# Minibinder mutations at the surface of a phosphoesterase

The surface that the binder covers on its phosphoesterase target comprises short helical stretches, the loops beside them and the C-terminal tail. It presents aromatic and aliphatic side chains among small polar ones. The starting design, an 86-residue minibinder with three helices, meets it through an N-terminal loop and helices 1 and 3.

Target sequence: MNLPLKIGILSDTHGFIHPHIVSLFSQCDIVVHAGDIVDEKTLSVLTPKQKLVAVQGNNDSHLVQLKTTELLDLPGGTLVVNHGHMYGQRHPSHSSLREAHPNAKMIVYGHTHKQLIEQDTSPWVVNPGAAGSTRNHGSSKCLLLTIKSAQNWHIEPYNFNEL

Starting binder sequence: QSALDLRGIPEEMLKAFSEAVDEAERNATGDDDSSGEQAFAASLEAILSRFAGRLSSSQRERARAYAEYLLRWFRHYKRRLRRRRQ

Folding the sequences together gives this model.
């Protein structure tokens, strides 16, 4: 993979993706969708340069081709994506996610619709928030990961207001 | 066309689309009157016309597909705005 590598991270789209996310992610090498896609046509608006990786969320059992967990081997370590709905009743436990994937550099989850970046403990745990037009806590959210080297991973949160 | 492909669309054109989206969101009401949708559609057509001579046939088709996606998104956004006002 050529550096710098740009990875768009989103989740919980539930039908529509904010146009600013669509435009931003068209410039990414890889896009990672952490689940709750619901309408498979929604994935077609994501056009990264190299590949799209998506996992099932709790509302995606009809998308039988998607795994519940995907692993990406990247410069500097492994990115694990899992929707997270099976690691806690209402709210995935970050300790449970880390225990399931102790050798990852970063774990991406969704489900809670709450954007967060937790880098103070390894593996890092991040949630892009909800990228769709609904259930997004007031704005459509995503993350942009830029890998400049194996030792230089930078995560930027994005949010785009609505209503 | 079933899939979008924005990679071939010039960055200046994508910026123009983004500005039109921002303006449409700022001006949107929850009303079921179609005037906001018509104004947004007109702005998208103006963008398509402004860039048409700089695009290949394939690029024009992709840009139109994105404009059509933006219209569908805007109609959904208005429905949400109407529901929240109730």
């Amino acid at each position: 993979m050529n550096l710098p590598l740009k990875i768009g991270i989103l989740s919980d789209t539930h039908g529509f993706i904010h146009p600013h996310i669509v435009s931003l992610f068209s410039q990414c090498d890889i896009v990672v969708h952490a689940g709750d896609i619901v309408d498979e046509k929604t994935l077609s608006v994501l056009t990264p340069k190299q590949k799209l990786v998506a996992v099932q969320g709790n509302n995606d059992s009809h998308l039988v081709q998607l795994k519940t967990t995907e692993l990406l081997d990247l410069p500097g370590g492994t990115l694990v994506v899992n929707h997270g709905h099976m690691y806690g009743q209402r709210h995935p436990s970050h300790s449970s996610l880390r225990e399931a994937h102790p050798n990852a550099k970063m774990i991406v989850y969704g489900h809670t619709h709450k954007q967060l970046i937790e880098q103070d403990t390894s593996p890092w745990v991040v949630n892009p928030g909800a990228a769709g037009s609904t259930r997004n806590h007031g704005s459509s959210k995503c993350l942009l990961l830029t890998i400049k080297s194996a030792q230089n991973w930078h995560i930027e949160p994005y949010n785009f207001n609505e209503l | 066309q079933s899939a979008l492909d924005l990679r071939g669309i010039p960055e200046e054109m994508l910026k123009a689309f983004s500005e039109a989206v921002d303006e449409a969101e700022r001006n949107a009401t929850g009303d079921d009157d179609s005037s906001g949708e018509q104004a947004f559609a007109a702005s998208l057509e103006a963008i398509l016309s402004r860039f048409a001579g700089r695009l290949s046939s394939s690029q024009r088709e992709r840009a139109r597909a994105y404009a059509e996606y933006l219209l569908r998104w805007f109609r959904h956004y208005k429905r949400r705005l109407r529901r929240r006002r109730q």

All structures and outcomes here are computed rather than measured, and real binding may differ. Each trial mutates the template, meaning the best design so far, and is compared with it.

## Trial 1. Binder position 18

Glycine in place of Ser18 is predicted to preserve binding. This helix 1 serine only grazes target His20 and Ser23, and glycine stays marginally in reach of His20. A few contacts lapse elsewhere, including binder Arg7 with target Lys49, at no evident cost. The serine side chain appears to contribute little, and the template is unchanged.

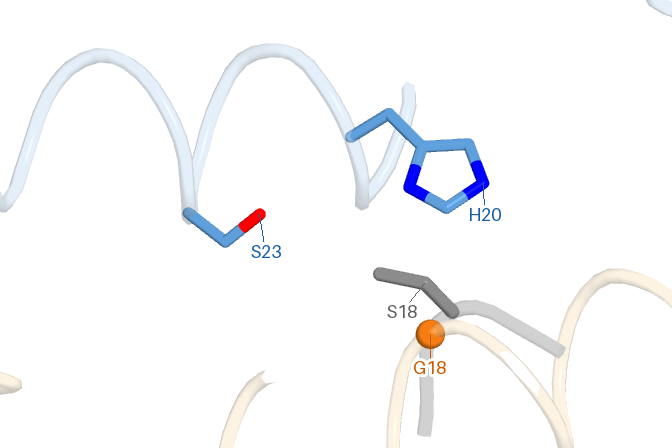
Glycine in place of Ser18 beside target His20 and Ser23, with the old side chain gray, the new residue orange and target residues blue. Only one of the repeated predictions is pictured each time, with dashes for its possible hydrogen bonds; the text counts only contacts that most of the models share.

## Trial 2. Binder positions 7 and 80

Histidine in place of Arg7, with lysine in place of Arg80, is expected to make a looser binder than the template. In the loop, His7 meets target Lys49 as arginine did. On helix 3, Lys80 still touches target Ser133 but loses the hydrogen bond to its backbone, the packing against Thr134 and Leu163, and the salt bridge with Glu162. Lysine retains the charge without the broad guanidinium group, a plausible cause, although neither mutation is tested alone. The pair is discarded.

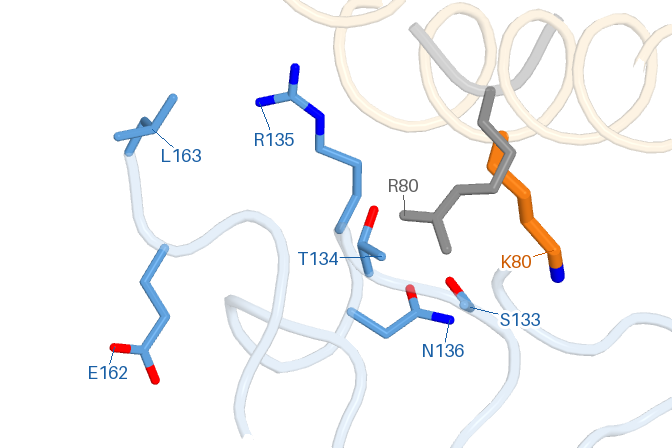
Lysine in place of Arg80, with target Ser133, Thr134, Glu162 and Leu163.

## Trial 3. Binder positions 14 and 25

For predicted binding, glutamate in place of Leu14 together with aspartate in place of Glu25 is strongly detrimental. Both lie on helix 1. Position 14 trades faint contact with target Ser23 and Ser26 for faint contact with Gln27. The shorter Asp25 loses the hydrogen bond to target His18 and rests against Glu162, pairing like charges. That may be costly, but so may replacing a hydrophobic leucine with an acid. Neither mutation is kept.

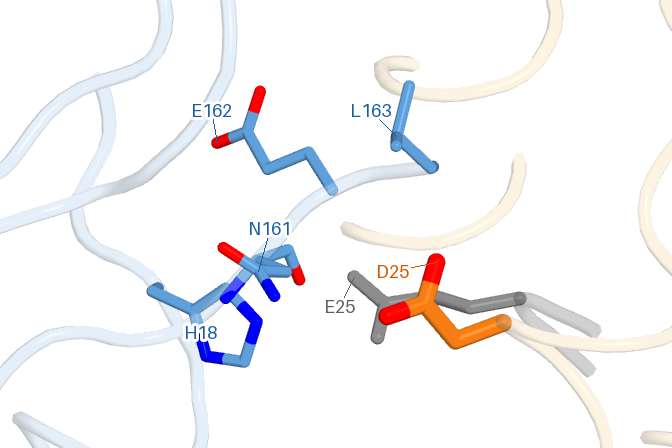
Aspartate in place of Glu25, with target His18 and Glu162.

## Trial 4. Binder positions 3 and 81

The variant with methionine in place of both Ala3 and Leu81 is predicted to bind more weakly than the template. Ala3, in the loop, lies against target Ser44, and Leu81, on helix 3, against target Leu163. Neither methionine holds a stable contact, perhaps because such flexible side chains settle poorly at the interface edges. Their separate effects are unknown, and the template stands.

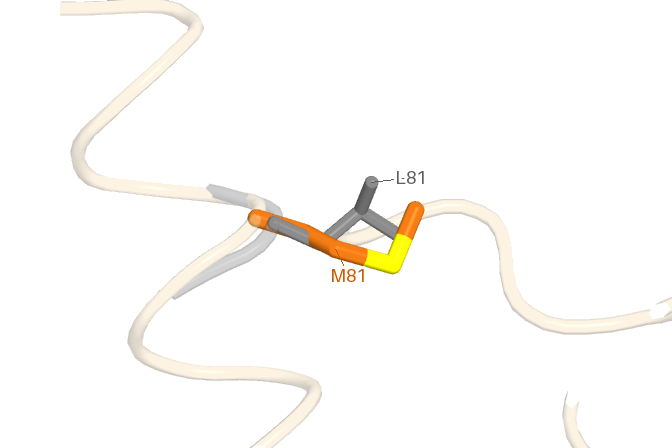
Methionine in place of Leu81, with the old binder overlaid on the new pose and no target residue near enough to draw.

## Trial 5. Binder positions 18 and 29

The predicted consequence of methionine in place of Ser18 and glutamine in place of Thr29 is strengthened binding. Where serine scarcely reached the target, Met18 lies across Pro19, His20 and Ser23. Further along helix 1, Gln29 hydrogen-bonds to the backbone of target Glu162, whereas threonine had no lasting contact. Binder Tyr66 also gains a hydrogen bond to target Ser23. Both longer side chains seem to bridge gaps, so the gain cannot be assigned to either. Both enter the template.

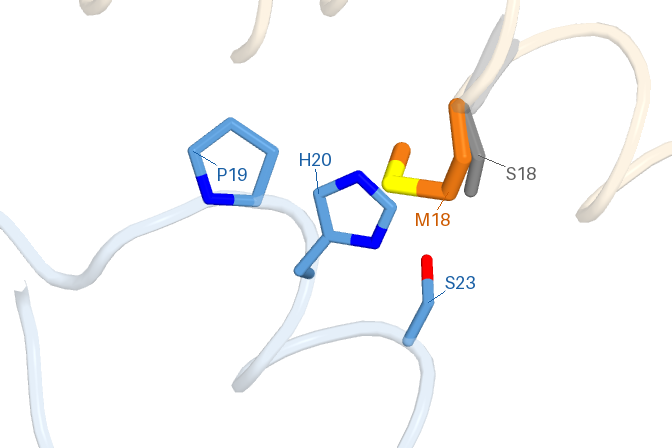
Methionine in place of Ser18, with target Pro19, His20 and Ser23.

## Trial 6. Binder position 4

Valine in place of Leu4 is predicted to make the binder tighter than the template. Valine keeps the contact with target Val45 but gives up a main-chain hydrogen bond with Ser44, and binder Tyr66 loses its bond to target Ser23. In exchange, binder Asp5 and Arg7 settle against target Thr47, and binder Leu6 forms a backbone hydrogen bond with it. The smaller side chain appears to let the loop reseat along the target. Val4 is carried forward.

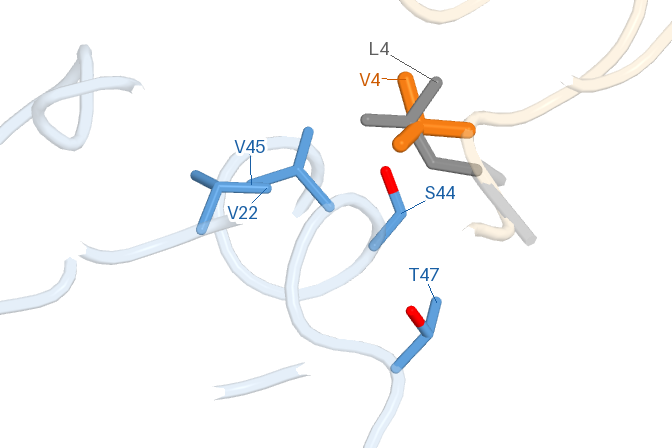
Valine in place of Leu4, with target Ser44, Val45 and Thr47.

## Trial 7. Binder positions 18 and 22

As far as modelled binding goes, phenylalanine in place of Met18 with lysine in place of Asp22 is highly detrimental. Phe18 contacts target His20, including through a backbone hydrogen bond, but no longer covers Pro19 or Ser23. Lys22 forfeits the aspartate's hydrogen bond to that histidine, and binder Leu6 loses its bond to target Thr47. A rigid ring may follow this surface less well than methionine, and lysine cannot accept a hydrogen bond as aspartate does. Either could be responsible, and both are dropped.

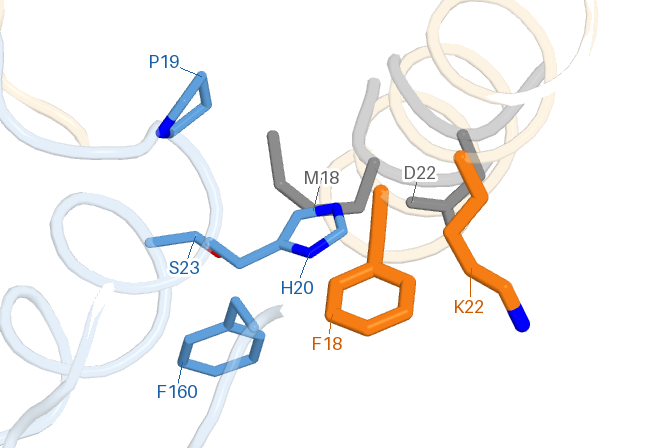
Phenylalanine in place of Met18 and lysine in place of Asp22, with target Pro19, His20 and Ser23.

## Trial 8. Binder position 47

The variant with valine in place of Ile47 is expected to bind on par with the template. Neither residue at this helix 2 position engages the target consistently, which fits the tolerance of a small trim. The hydrogen bond from binder Tyr66 to target Ser23 returns without a clear benefit. Ile47 stays.

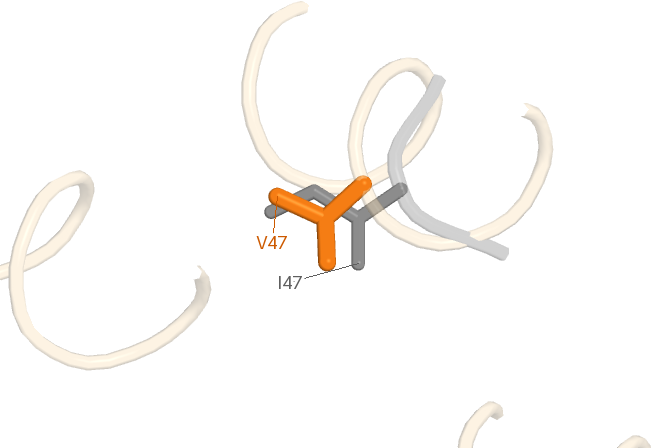
Valine in place of Ile47, with no target residue close enough to show.

## Trial 9. Binder position 70

Isoleucine in place of Leu70 is expected to strengthen binding. Both isomers rest on target Pro19, and the differences appear elsewhere along helix 3. Binder Tyr66 bonds to target Ser23, Trp73 reaches target His18, and Arg80 shifts its packing from target Ser133 to Leu163. Branching nearer the backbone may seat the helix more snugly, though the contact at position 70 does not itself explain the gain. Ile70 joins the template.

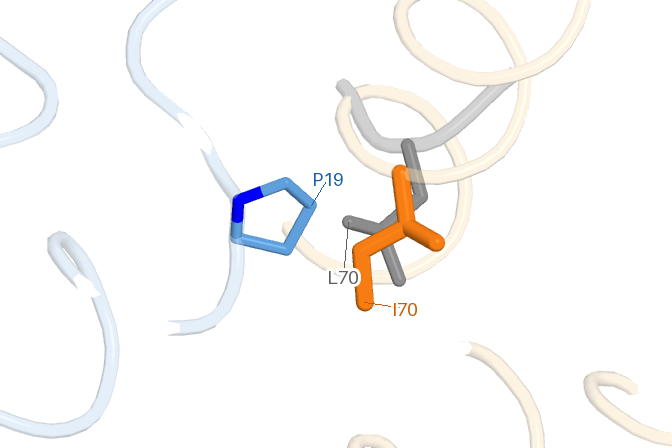
Isoleucine in place of Leu70, with target Pro19.

## Trial 10. Binder position 5

Glutamate in place of Asp5 is predicted to loosen binding relative to the template. Aspartate sits against target Thr47, whereas the longer glutamate only brushes it. The neighbouring Leu6 loses its backbone bond to Thr47, and binder Tyr66 and Tyr77 lose contacts with target Ser23 and Leu163, respectively. Since the charge is unchanged, side-chain fit seems to matter here. Asp5 is retained.

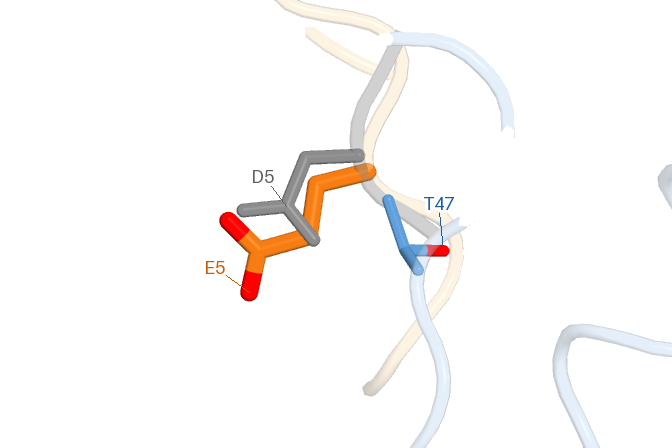
Glutamate in place of Asp5, with target Thr47.

## Trial 11. Binder position 11

In terms of predicted binding, leucine in place of Glu11 is neutral. Either residue on helix 1 leans against target Gln27, and the other contacts are unchanged. This contact apparently needs no charge and gains nothing from added hydrophobicity. The template keeps Glu11.

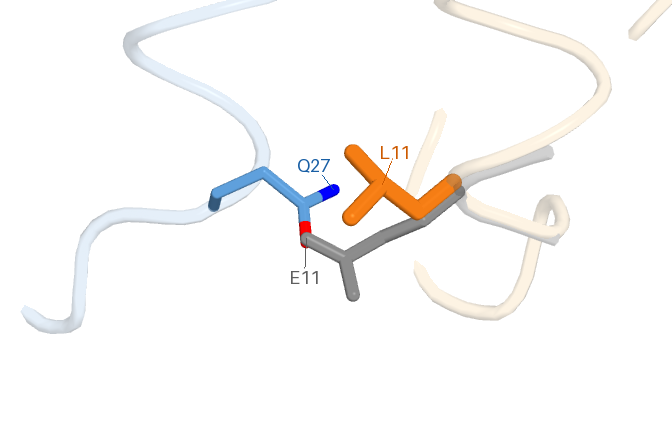
Leucine in place of Glu11, with target Gln27.

## Trial 12. Binder position 6

The variant with isoleucine in place of Leu6 is predicted to bind much more weakly than the template. Isoleucine still meets target Val22 and Ser26, but the backbone hydrogen bond to Thr47 disappears. At the far end of the interface, binder Tyr77 and Arg80 leave target Leu163. A branch beside the main chain may distort the loop and thereby shift the whole binder. Leu6 remains.

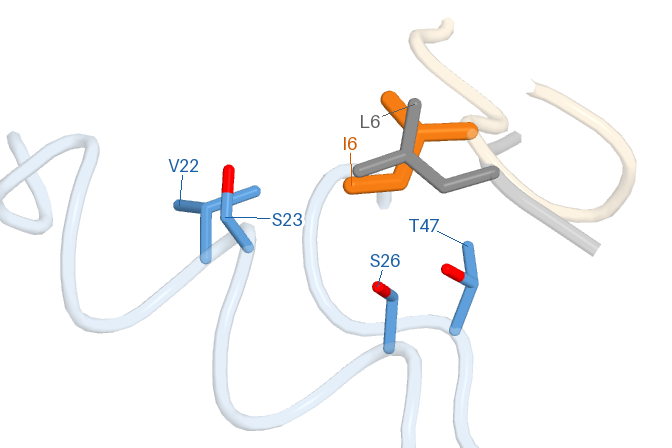
Isoleucine in place of Leu6, with target Val22, Ser26 and Thr47.

## Trial 13. Binder position 66

The modelled consequence of arginine in place of Tyr66 is greatly weakened binding. The helix 3 tyrosine packs against target Val22 while hydrogen-bonding to Ser23 and the Pro19 backbone, and arginine keeps only the Val22 contact. Binder Val4, Asp5 and Leu6 also lose packing against the target, suggesting that the ring helps support the loop. The mutation is not adopted.

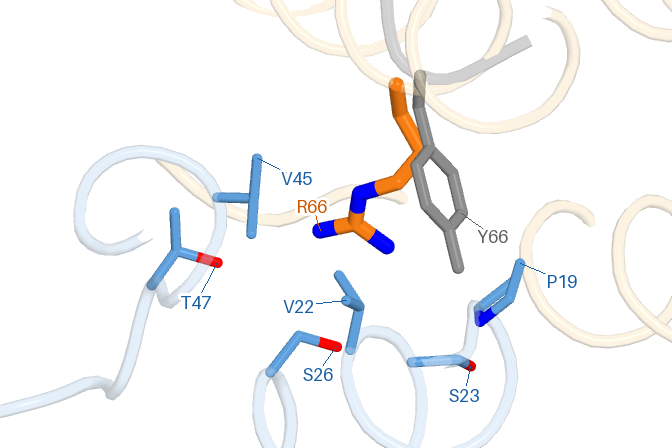
Arginine in place of Tyr66, with target Pro19, Val22 and Ser23.

## Trial 14. Binder position 66

Tryptophan in place of Tyr66 is expected to give a looser binder than the template. The indole covers target Pro19 and Val22 but makes none of the tyrosine's hydrogen bonds, and binder Leu6 loses its bond to target Thr47. The penalty is smaller than with arginine, which suggests that an aromatic ring supplies part of what the site needs and the hydroxyl supplies more. Tyr66 is kept.

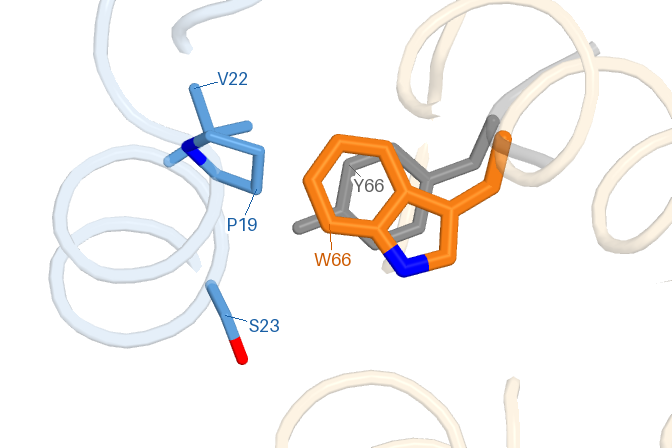
Tryptophan in place of Tyr66, with target Pro19, Val22 and Ser23.

## Trial 15. Binder positions 11 and 70

For computed binding, histidine in place of Glu11 combined with tyrosine in place of Ile70 is severely detrimental. His11 largely withdraws from target Gln27, while Tyr70 stays on target Pro19. Binder Leu6, Tyr66 and Arg72 lose contacts with target Thr47, Ser23 and Phe16, respectively. The bulky ring may prop helix 3 away from the surface, but a contribution from histidine cannot be excluded. The template is unchanged.

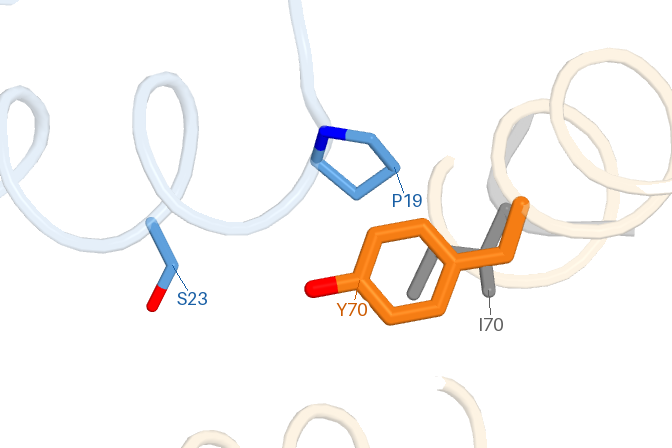
Tyrosine in place of Ile70, with target Pro19 and Ser23.

## Trial 16. Binder position 81

The variant with phenylalanine in place of Leu81 is expected to show weaker binding than the template. The ring touches target Leu163 as leucine does, but the adjacent binder Arg80 loses its packing there. Extra bulk thus adds no contact and may disturb the fit around the target's terminal residue. Leu81 stays.

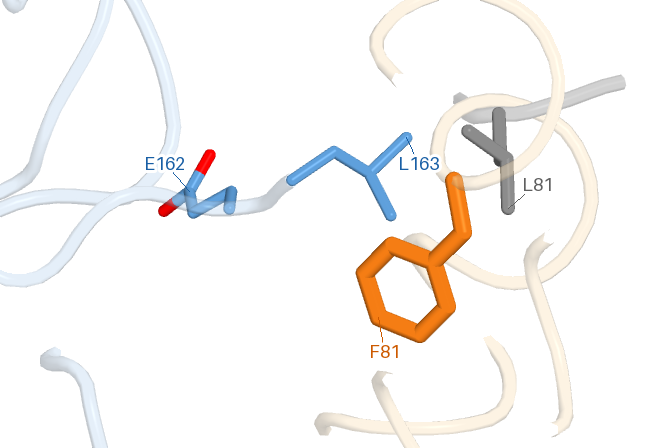
Phenylalanine in place of Leu81, with target Glu162 and Leu163.

## Trial 17. Binder position 5

Alanine in place of Asp5 is predicted to weaken binding. The methyl group hardly reaches target Thr47, and binder Tyr77 and Arg80 lose their packing against target Leu163. With both shorter and longer replacements faring worse, aspartate seems to have the size and shape that suit this loop position. It remains in the template.

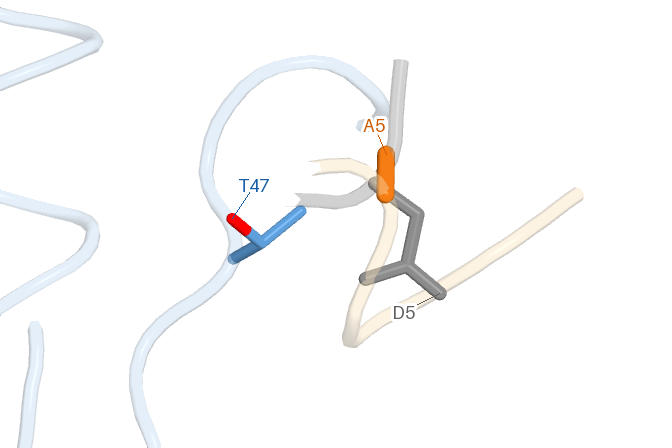
Alanine in place of Asp5, with target Thr47.

## Trial 18. Binder position 69

Aspartate in place of Tyr69 is expected to make a far looser binder than the template. This helix 3 tyrosine packs against target Phe16 and Val45 and hydrogen-bonds to the Ile17 backbone. Aspartate retains only a glancing contact with Val45, and binder Tyr66 loses its bond to target Ser23. A short, charged side chain probably leaves this hydrophobic patch unfilled and is costly to bury. The mutation is discarded.

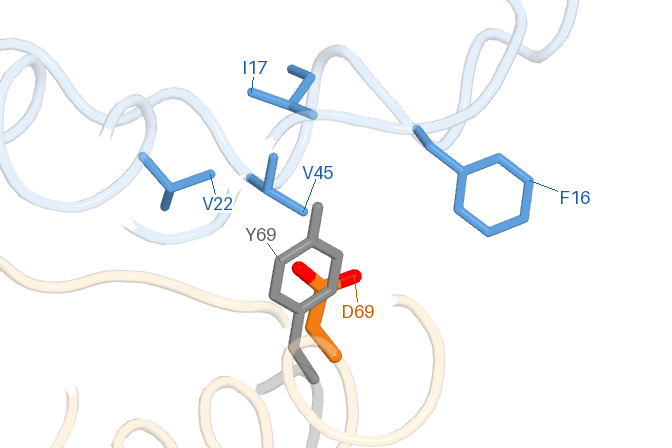
Aspartate in place of Tyr69, with target Phe16, Ile17 and Val45.

## The final design and the target's preferences

The best design is the template from trial 9, with valine in place of Leu4, methionine in place of Ser18, glutamine in place of Thr29 and isoleucine in place of Leu70. It is predicted to bind far better than the starting design, and its interface is modelled with confidence.

Final binder sequence: QSAVDLRGIPEEMLKAFMEAVDEAERNAQGDDDSSGEQAFAASLEAILSRFAGRLSSSQRERARAYAEYILRWFRHYKRRLRRRRQ

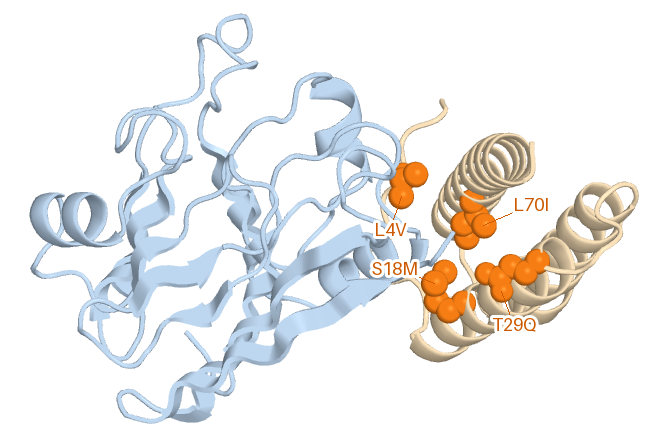
The final complex, with the target pale blue, the binder pale orange and side chains that differ from the start as orange spheres.

The predictions favor an aromatic face on helix 3 over the target surface from Phe16 to Ser23. Tyrosine suits binder positions 66 and 69, apparently by combining ring packing with hydrogen bonds to the target backbone. Isoleucine is preferred at 70, over target Pro19. Binder Trp73 and His76 also cover target Phe16, although neither is varied.

In the binder's loop, the predictions favor valine at 4, aspartate at 5 and leucine at 6, an arrangement that allows backbone hydrogen bonding to target Thr47. On helix 1, the favored design has methionine at 18 and acids at 22 and 25 that bond to target His20 and His18. Toward the target's tail, it keeps arginine at 80 and leucine at 81. Support for positions 18, 22, 25 and 80 comes from paired mutations and is less certain, and Gln29 has no steady contact in the final model.

Binder positions 11 and 47 tolerate leucine and valine, respectively. The predictions argue against arginine or tryptophan at 66, aspartate at 69, phenylalanine at 81, and even conservative changes in length or branching at 5 and 6.